A methionine on one of the target's helices lay at the heart of this site, with side chains from two binder helices gathered around it. The target was a response regulator from Pseudomonadota, possibly just one domain of it, and the binder was an 89-residue minibinder.

Target sequence: MSQSIRGSKVLVVEDEVLIFMMLEDMLSDLGATVAGHATGVAEGVSLVERGGFDVAILDLNLNGTKVFPVAEALQTRGLPFLFTSGYGSAALDGRFADQTCIDKPYQVADISRALSKALSEKVDSPES

Starting binder: PENEARRMVVELLIEFIERFVPEGPALEEARRVAERMRERVRREGRATDEDVEELMRELKRILRKYGLSVELLERYYRLIVRYARRQSQ

Computed backbone of the complex, before any changes:
């Protein structure tokens, strides 16, 4: 059984409009809603600072720029997140080696498992 | 207008291949199908409903052959048809 995905508010950081539309559609199938959408690092950090979401999904590449400053902002605030990768296994910074990264092609079930894990870890480990 | 939307759908399906099909034989086979379709559309100056249907059929066949999700392609297709129609108005 999925843990708390229904009713969850999700921040999405993704610069490709059709990929975002697909993620939004998948989230809707799971009963979640998009609380914010950023297409770049600066906007992503700003939305993290504003809050109002339960979990974030971060595409590793934003117009050729790495999403890691957004991930750092989330980590500093103890907010759960997961990555998506466009081309097989992603090279994650060592700071994020323990973070879930979903490789494309991903399905609703992949998103569900990653979200459930991220939401569950927030409850169990408020300091991480 | 309908031709413009269909041509956009063809190009967006080709983009799916590059973004969602893993490196390897599935990608190479999908690229060959995509190149043949792109050339046909370029030569004819238009894309027909049959061209789009053929491309979808071929991509599904390739995905099934290599054990990849057809459901992801079908979700993407539904969304890009809607997107392309909006962009062509």

All structures and binding outcomes here came from computation, not from experiments.

That methionine, target M22, belonged to a hydrophobic surface with V17, L18, M21 and M26, bordered by the acidic D25 and D29 and by a loop carrying K104 and P105. The binder met it with helices 1 and 4. Each variant was compared with the parent sequence, meaning the best design up to that point.

## R78S

Binder R78, on helix 4, only grazed target D25. Replacing it with serine gave a predicted loss. S78 made no lasting contact, and the removal of a positive charge near an acidic patch may explain the cost.

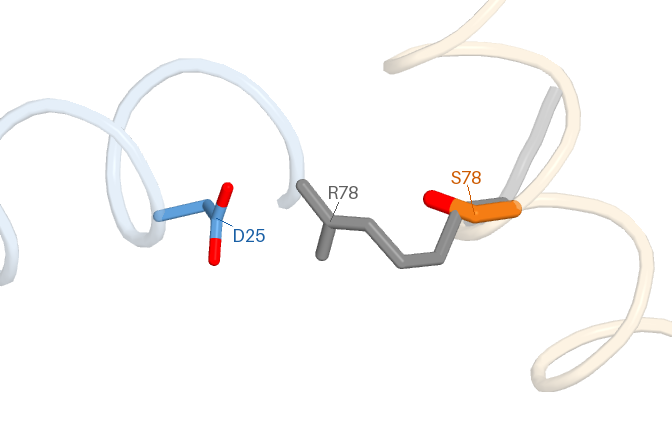
R78S beside target D25, with the old side chain in gray, the new one in orange and target residues in blue. Each close-up shows one of several predicted models, with close polar atoms joined by dashes; only those that persist from model to model count as bonds in the text.

## F20W

Binder F20, on helix 1, rested against target M22, K104 and P105. Tryptophan brought a predicted gain and joined the parent sequence. W20 lay on target P105 and Y106, while binder R19 stopped packing against target E16. The broader ring probably covered the loop better, as proline and tyrosine both make good partners for an aromatic face.

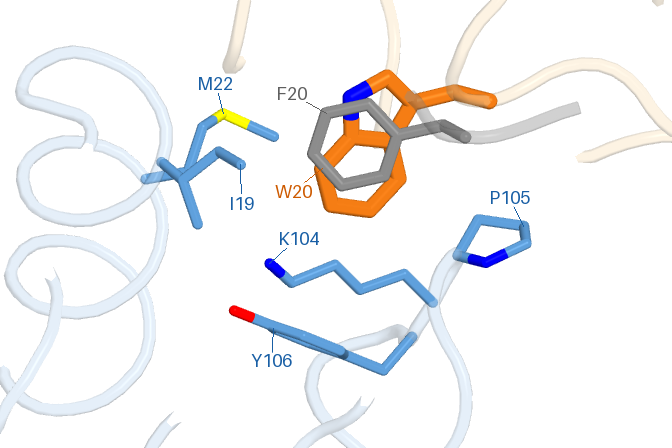
F20W with target I19, M22, K104, P105 and Y106.

## R75Y

On helix 4, binder R75 lay along target M22, D25 and M26, hydrogen-bonded to the D25 backbone and formed salt bridges with D25 and D29. Tyrosine produced a large predicted loss. The variant could not be placed reliably on the target, plausibly because a neutral ring cannot replace those salt bridges.

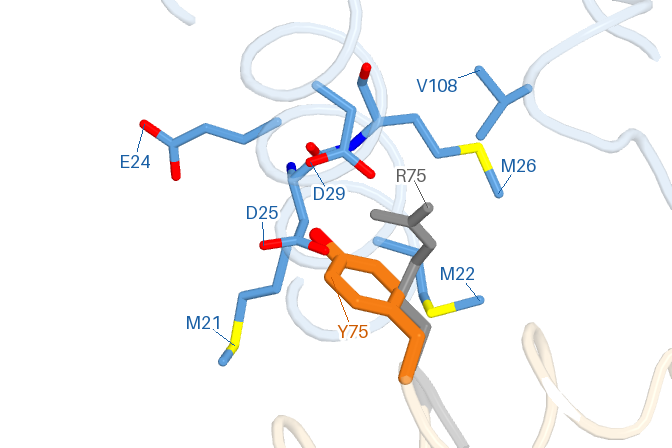
R75Y overlaid on the parent's pose, near target M22, D25, M26 and D29.

## L13I

Binder L13, on helix 1, had no persistent target contact. With isoleucine, predicted binding was essentially unchanged, and the parent stayed. I13 also remained off the interface, although binder Y76 picked up target L18.

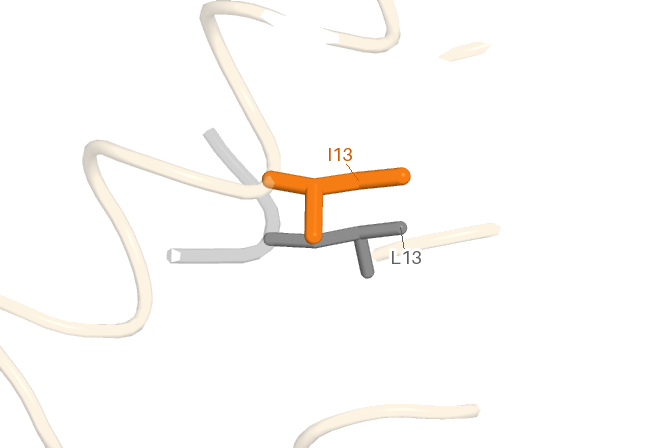
L13I, with no target residue near enough to draw.

## R75K

Lysine kept the positive charge with which binder R75 engaged target D25 and D29. The result was a large predicted loss, with no dependable binding arrangement. Charge alone was apparently insufficient: arginine reaches farther, and its flat guanidinium group can donate hydrogen bonds in several directions.

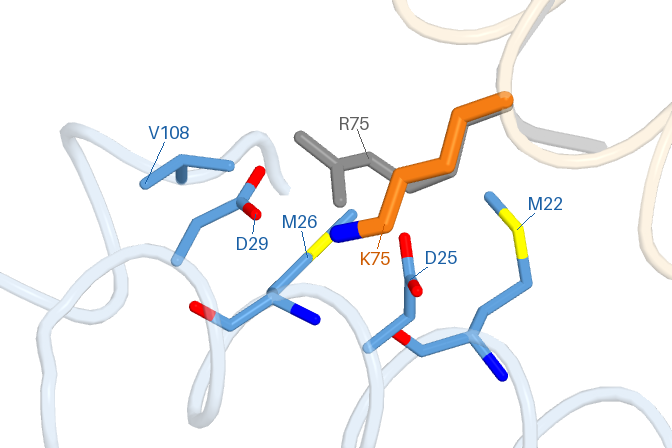
R75K overlaid on the parent's pose, near target M22, D25, M26 and D29.

## R75L

Leucine offered a purely hydrophobic side chain where binder R75 had lain against target M22 and M26 and paired with the aspartates. This meant a large predicted loss, and the binder's position was again uncertain. Leucine might suit the methionines, but it presumably left the acids without a partner.

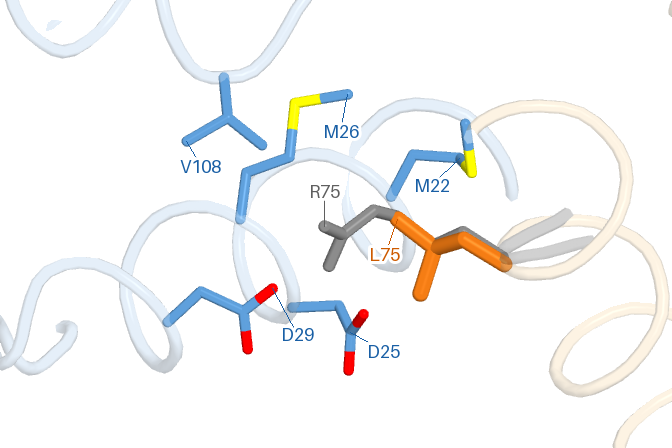
R75L overlaid on the parent's pose, near target M22, D25, M26 and D29.

## W20M

Methionine replaced binder W20, which had covered target P105 and Y106. A large predicted loss followed. M20 touched target I19 and P105 but not Y106. Binder R19 regained target E16 and binder Y76 reached target L18, while binder Y83 left target V17. A thin, flexible chain seemed a poor substitute for a broad ring.

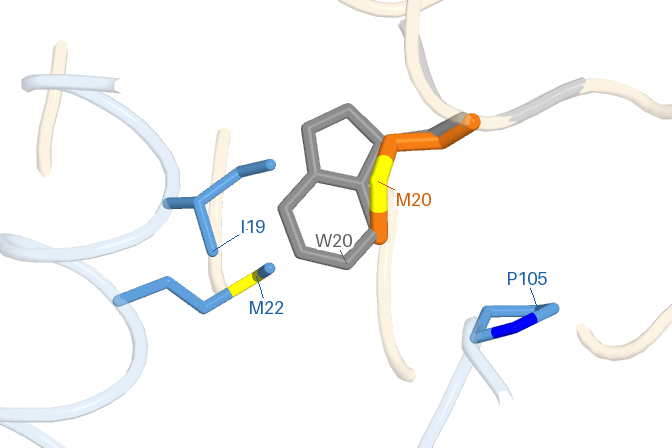
W20M with target I19, M22 and P105, the parent overlaid on the variant's pose.

## R75K and L79F

This variant changed binder R75, the partner of target D25 and D29, together with binder L79, which sat one turn along helix 4 against target M21, M22 and D25. The pair gave a large predicted loss and no trustworthy model of the complex. R75K had done that alone, so all that could be said of F79 was that it did not compensate.

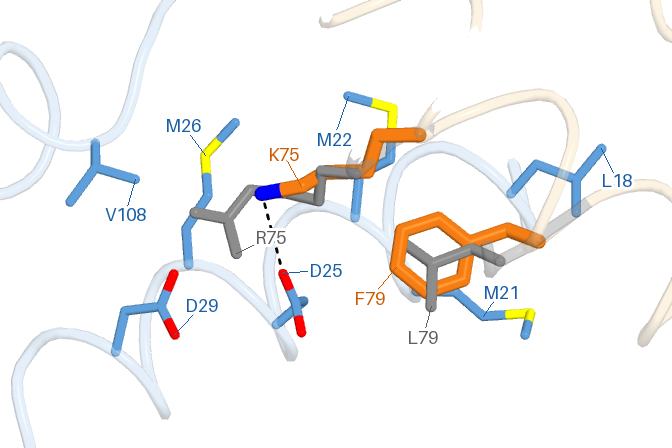
R75K and L79F with target L18, M21, M22, D25, M26 and D29.

## Y76W

Binder Y76, on helix 4, touched target M22. Tryptophan yielded a predicted gain and was carried forward alongside W20. W76 kept M22 and extended to target L18 and I19, so its larger ring probably filled more of this hydrophobic surface.

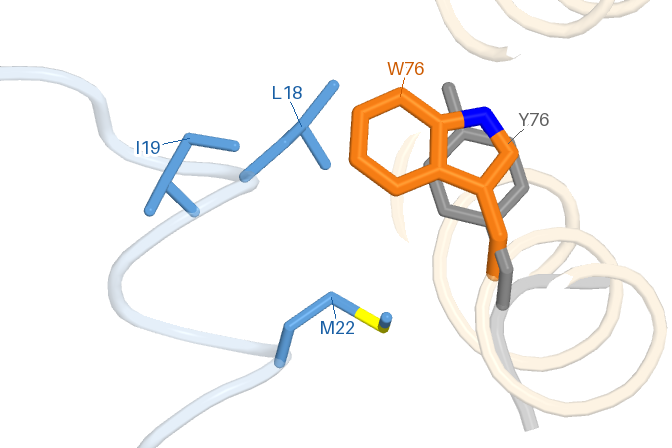
Y76W with target L18, I19 and M22.

## L79F and I80V

Binder L79 lay against target M21, M22 and D25, and its neighbor I80 against target L18. Enlarging the first and shortening the second caused a large predicted loss. F79 no longer touched M22, and V80 had no stable contact. Binder R75, W76 and Y83 also lost their packing on target M22, I19 and V17, respectively. The fit seemed to loosen along helix 4, but neither replacement could be singled out.

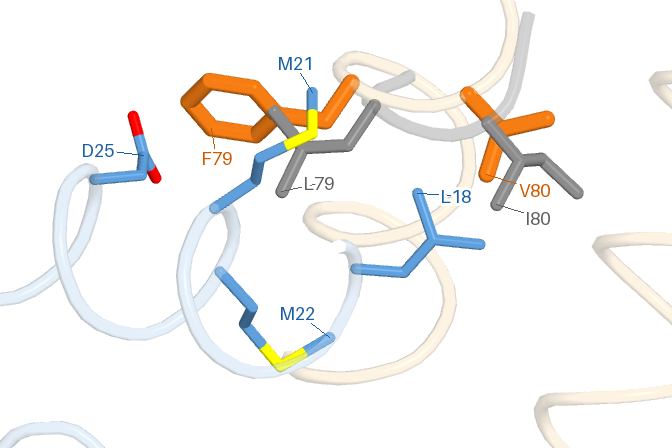
L79F and I80V with target L18, M21, M22 and D25.

## V52I

Binder V52, on helix 3, lay outside the interface. Isoleucine made no appreciable predicted difference and was not kept. I52 did not engage the target either, so the extra carbon probably had little bearing on the site.

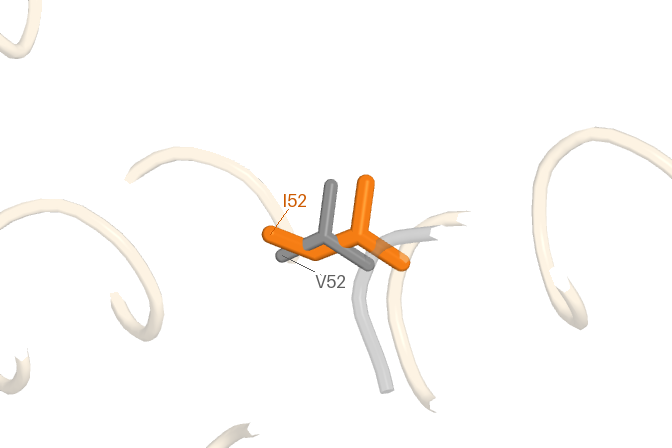
V52I, with no target residue within drawing range.

## R75T and Y83V

Binder R75 bridged target D25 and D29, while binder Y83, farther along helix 4, covered target V17, L18 and M21. Shrinking both led to a large predicted loss, with no convincing placement. The earlier variants suggested that losing R75 could account for this, leaving the effect of Y83V unknown.

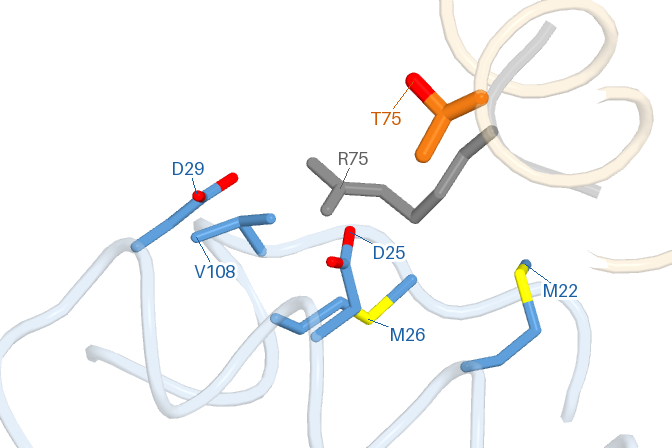
R75T overlaid on the parent's pose, near target M22, D25, M26 and D29.

## L79G

Glycine removed the side chain that binder L79 had set against target M21, M22 and D25. The outcome was a predicted loss. G79 merely brushed target L18 and M21, and binder W76 lost target M22. Binder R82 and R86 came onto target M21, with R82 also forming a salt bridge to target E24, but this apparently did not make up for the missing leucine. Glycine may also have destabilized the helix.

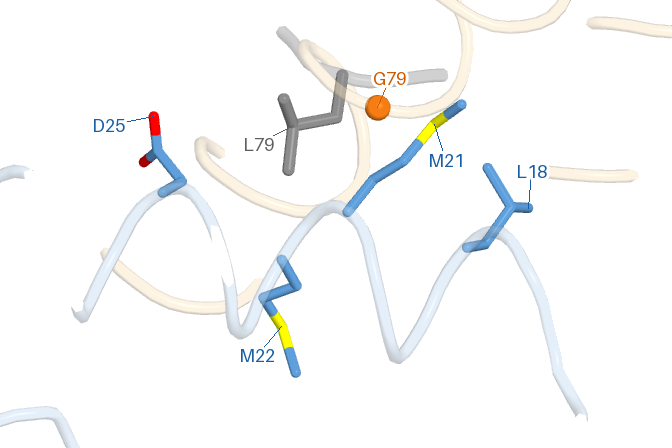
L79G with target L18, M21, M22 and D25.

## L12F and R19V

On helix 1, binder L12 touched target L18, and binder R19 packed against target E16 and formed a salt bridge with it. Together the replacements gave a predicted gain, and both entered the parent sequence. F12 stayed on L18, while V19 met target I19 and K104. Binder P22 reached target Y87, and binder W20 gave up a contact it had by then made with target I19. Better nonpolar packing may have outweighed the lost salt bridge, though neither change was tested alone.

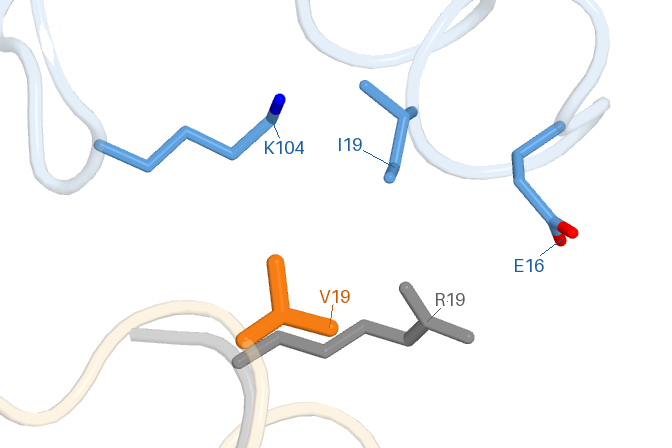
R19V with target E16, I19 and K104.

## I80E

Binder I80, which rested on target L18, became glutamate. This brought a large predicted loss. E80 held no contact, and binder Y83 slipped off target V17. Binder S69 gained target Q107, binder L72 gained target P105 and Y106, and binder E15 moved away from the like-charged target E16. Those shifts apparently could not offset placing a charge beside a hydrophobic surface.

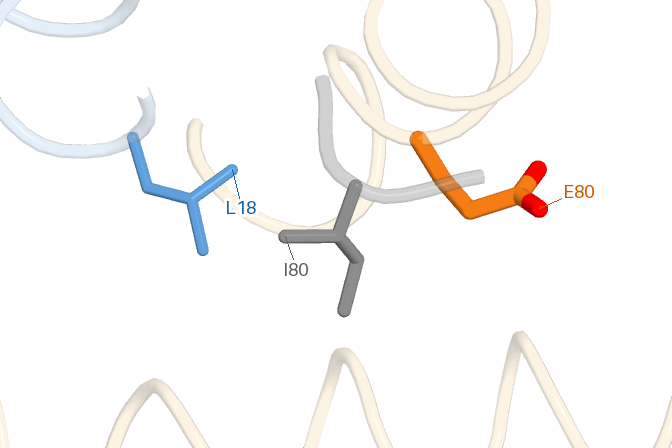
I80E beside target L18.

## R78Q

In this parent, binder R78 formed a salt bridge with target D25. Neutral glutamine resulted in a large predicted loss. Q78 did not hold the target, binder R75 lost target M26, and binder L79 lost target D25. As with serine, the missing charge was the likely cause, and it may have mattered more with the salt bridge in place.

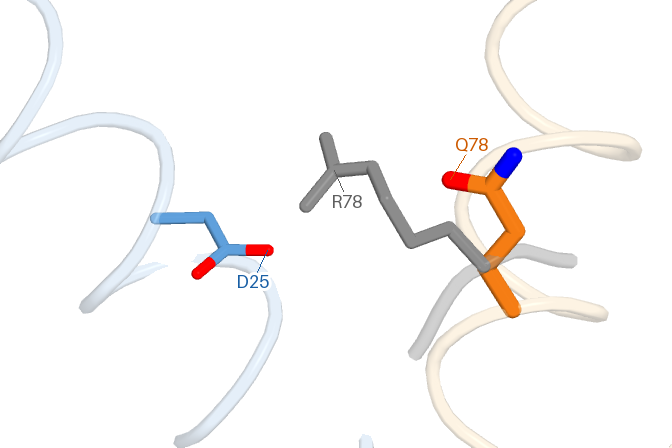
R78Q beside target D25.

## The best design and what the target favored

The best design carried L12F, R19V, F20W and Y76W. It showed a large predicted gain over the start and a confidently modelled interface.

Final binder: PENEARRMVVEFLIEFIEVWVPEGPALEEARRVAERMRERVRREGRATDEDVEELMRELKRILRKYGLSVELLERWYRLIVRYARRQSQ

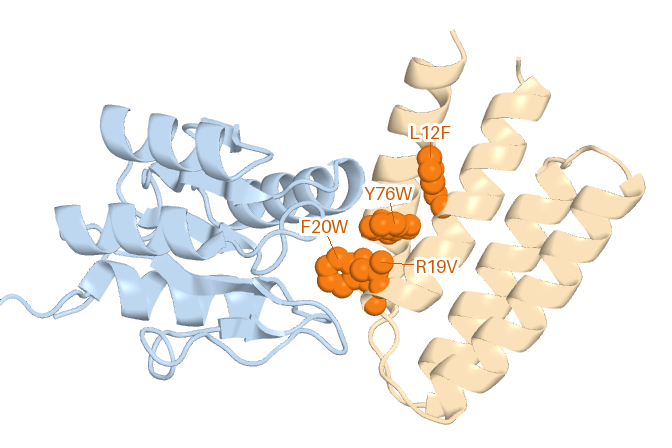
The final complex, with the target in pale blue, the binder in pale orange and the side chains changed from the start as orange spheres.

The predictions favored arginine at binder positions 75 and 78, facing the acidic edge formed by target D25 and D29. Position 75 was the least forgiving, and even lysine did not serve there.

They also favored tryptophan at binder position 20, over the target's P105 and Y106 loop, and at 76, against target L18 and M22. Binder L79 and I80 suited the hydrophobic surface around target L18, M21 and M22. Binder Y83 covered its end near target V17, although it was never changed alone. Binder F12 and V19 were supported only as a pair, and conservative changes off the interface made little difference.

The changes to avoid, by these predictions, were replacing either arginine, trading the ring at 20 for a flexible chain, removing the side chain at 79, putting an acid at 80, and combining a bulkier 79 with a smaller 80.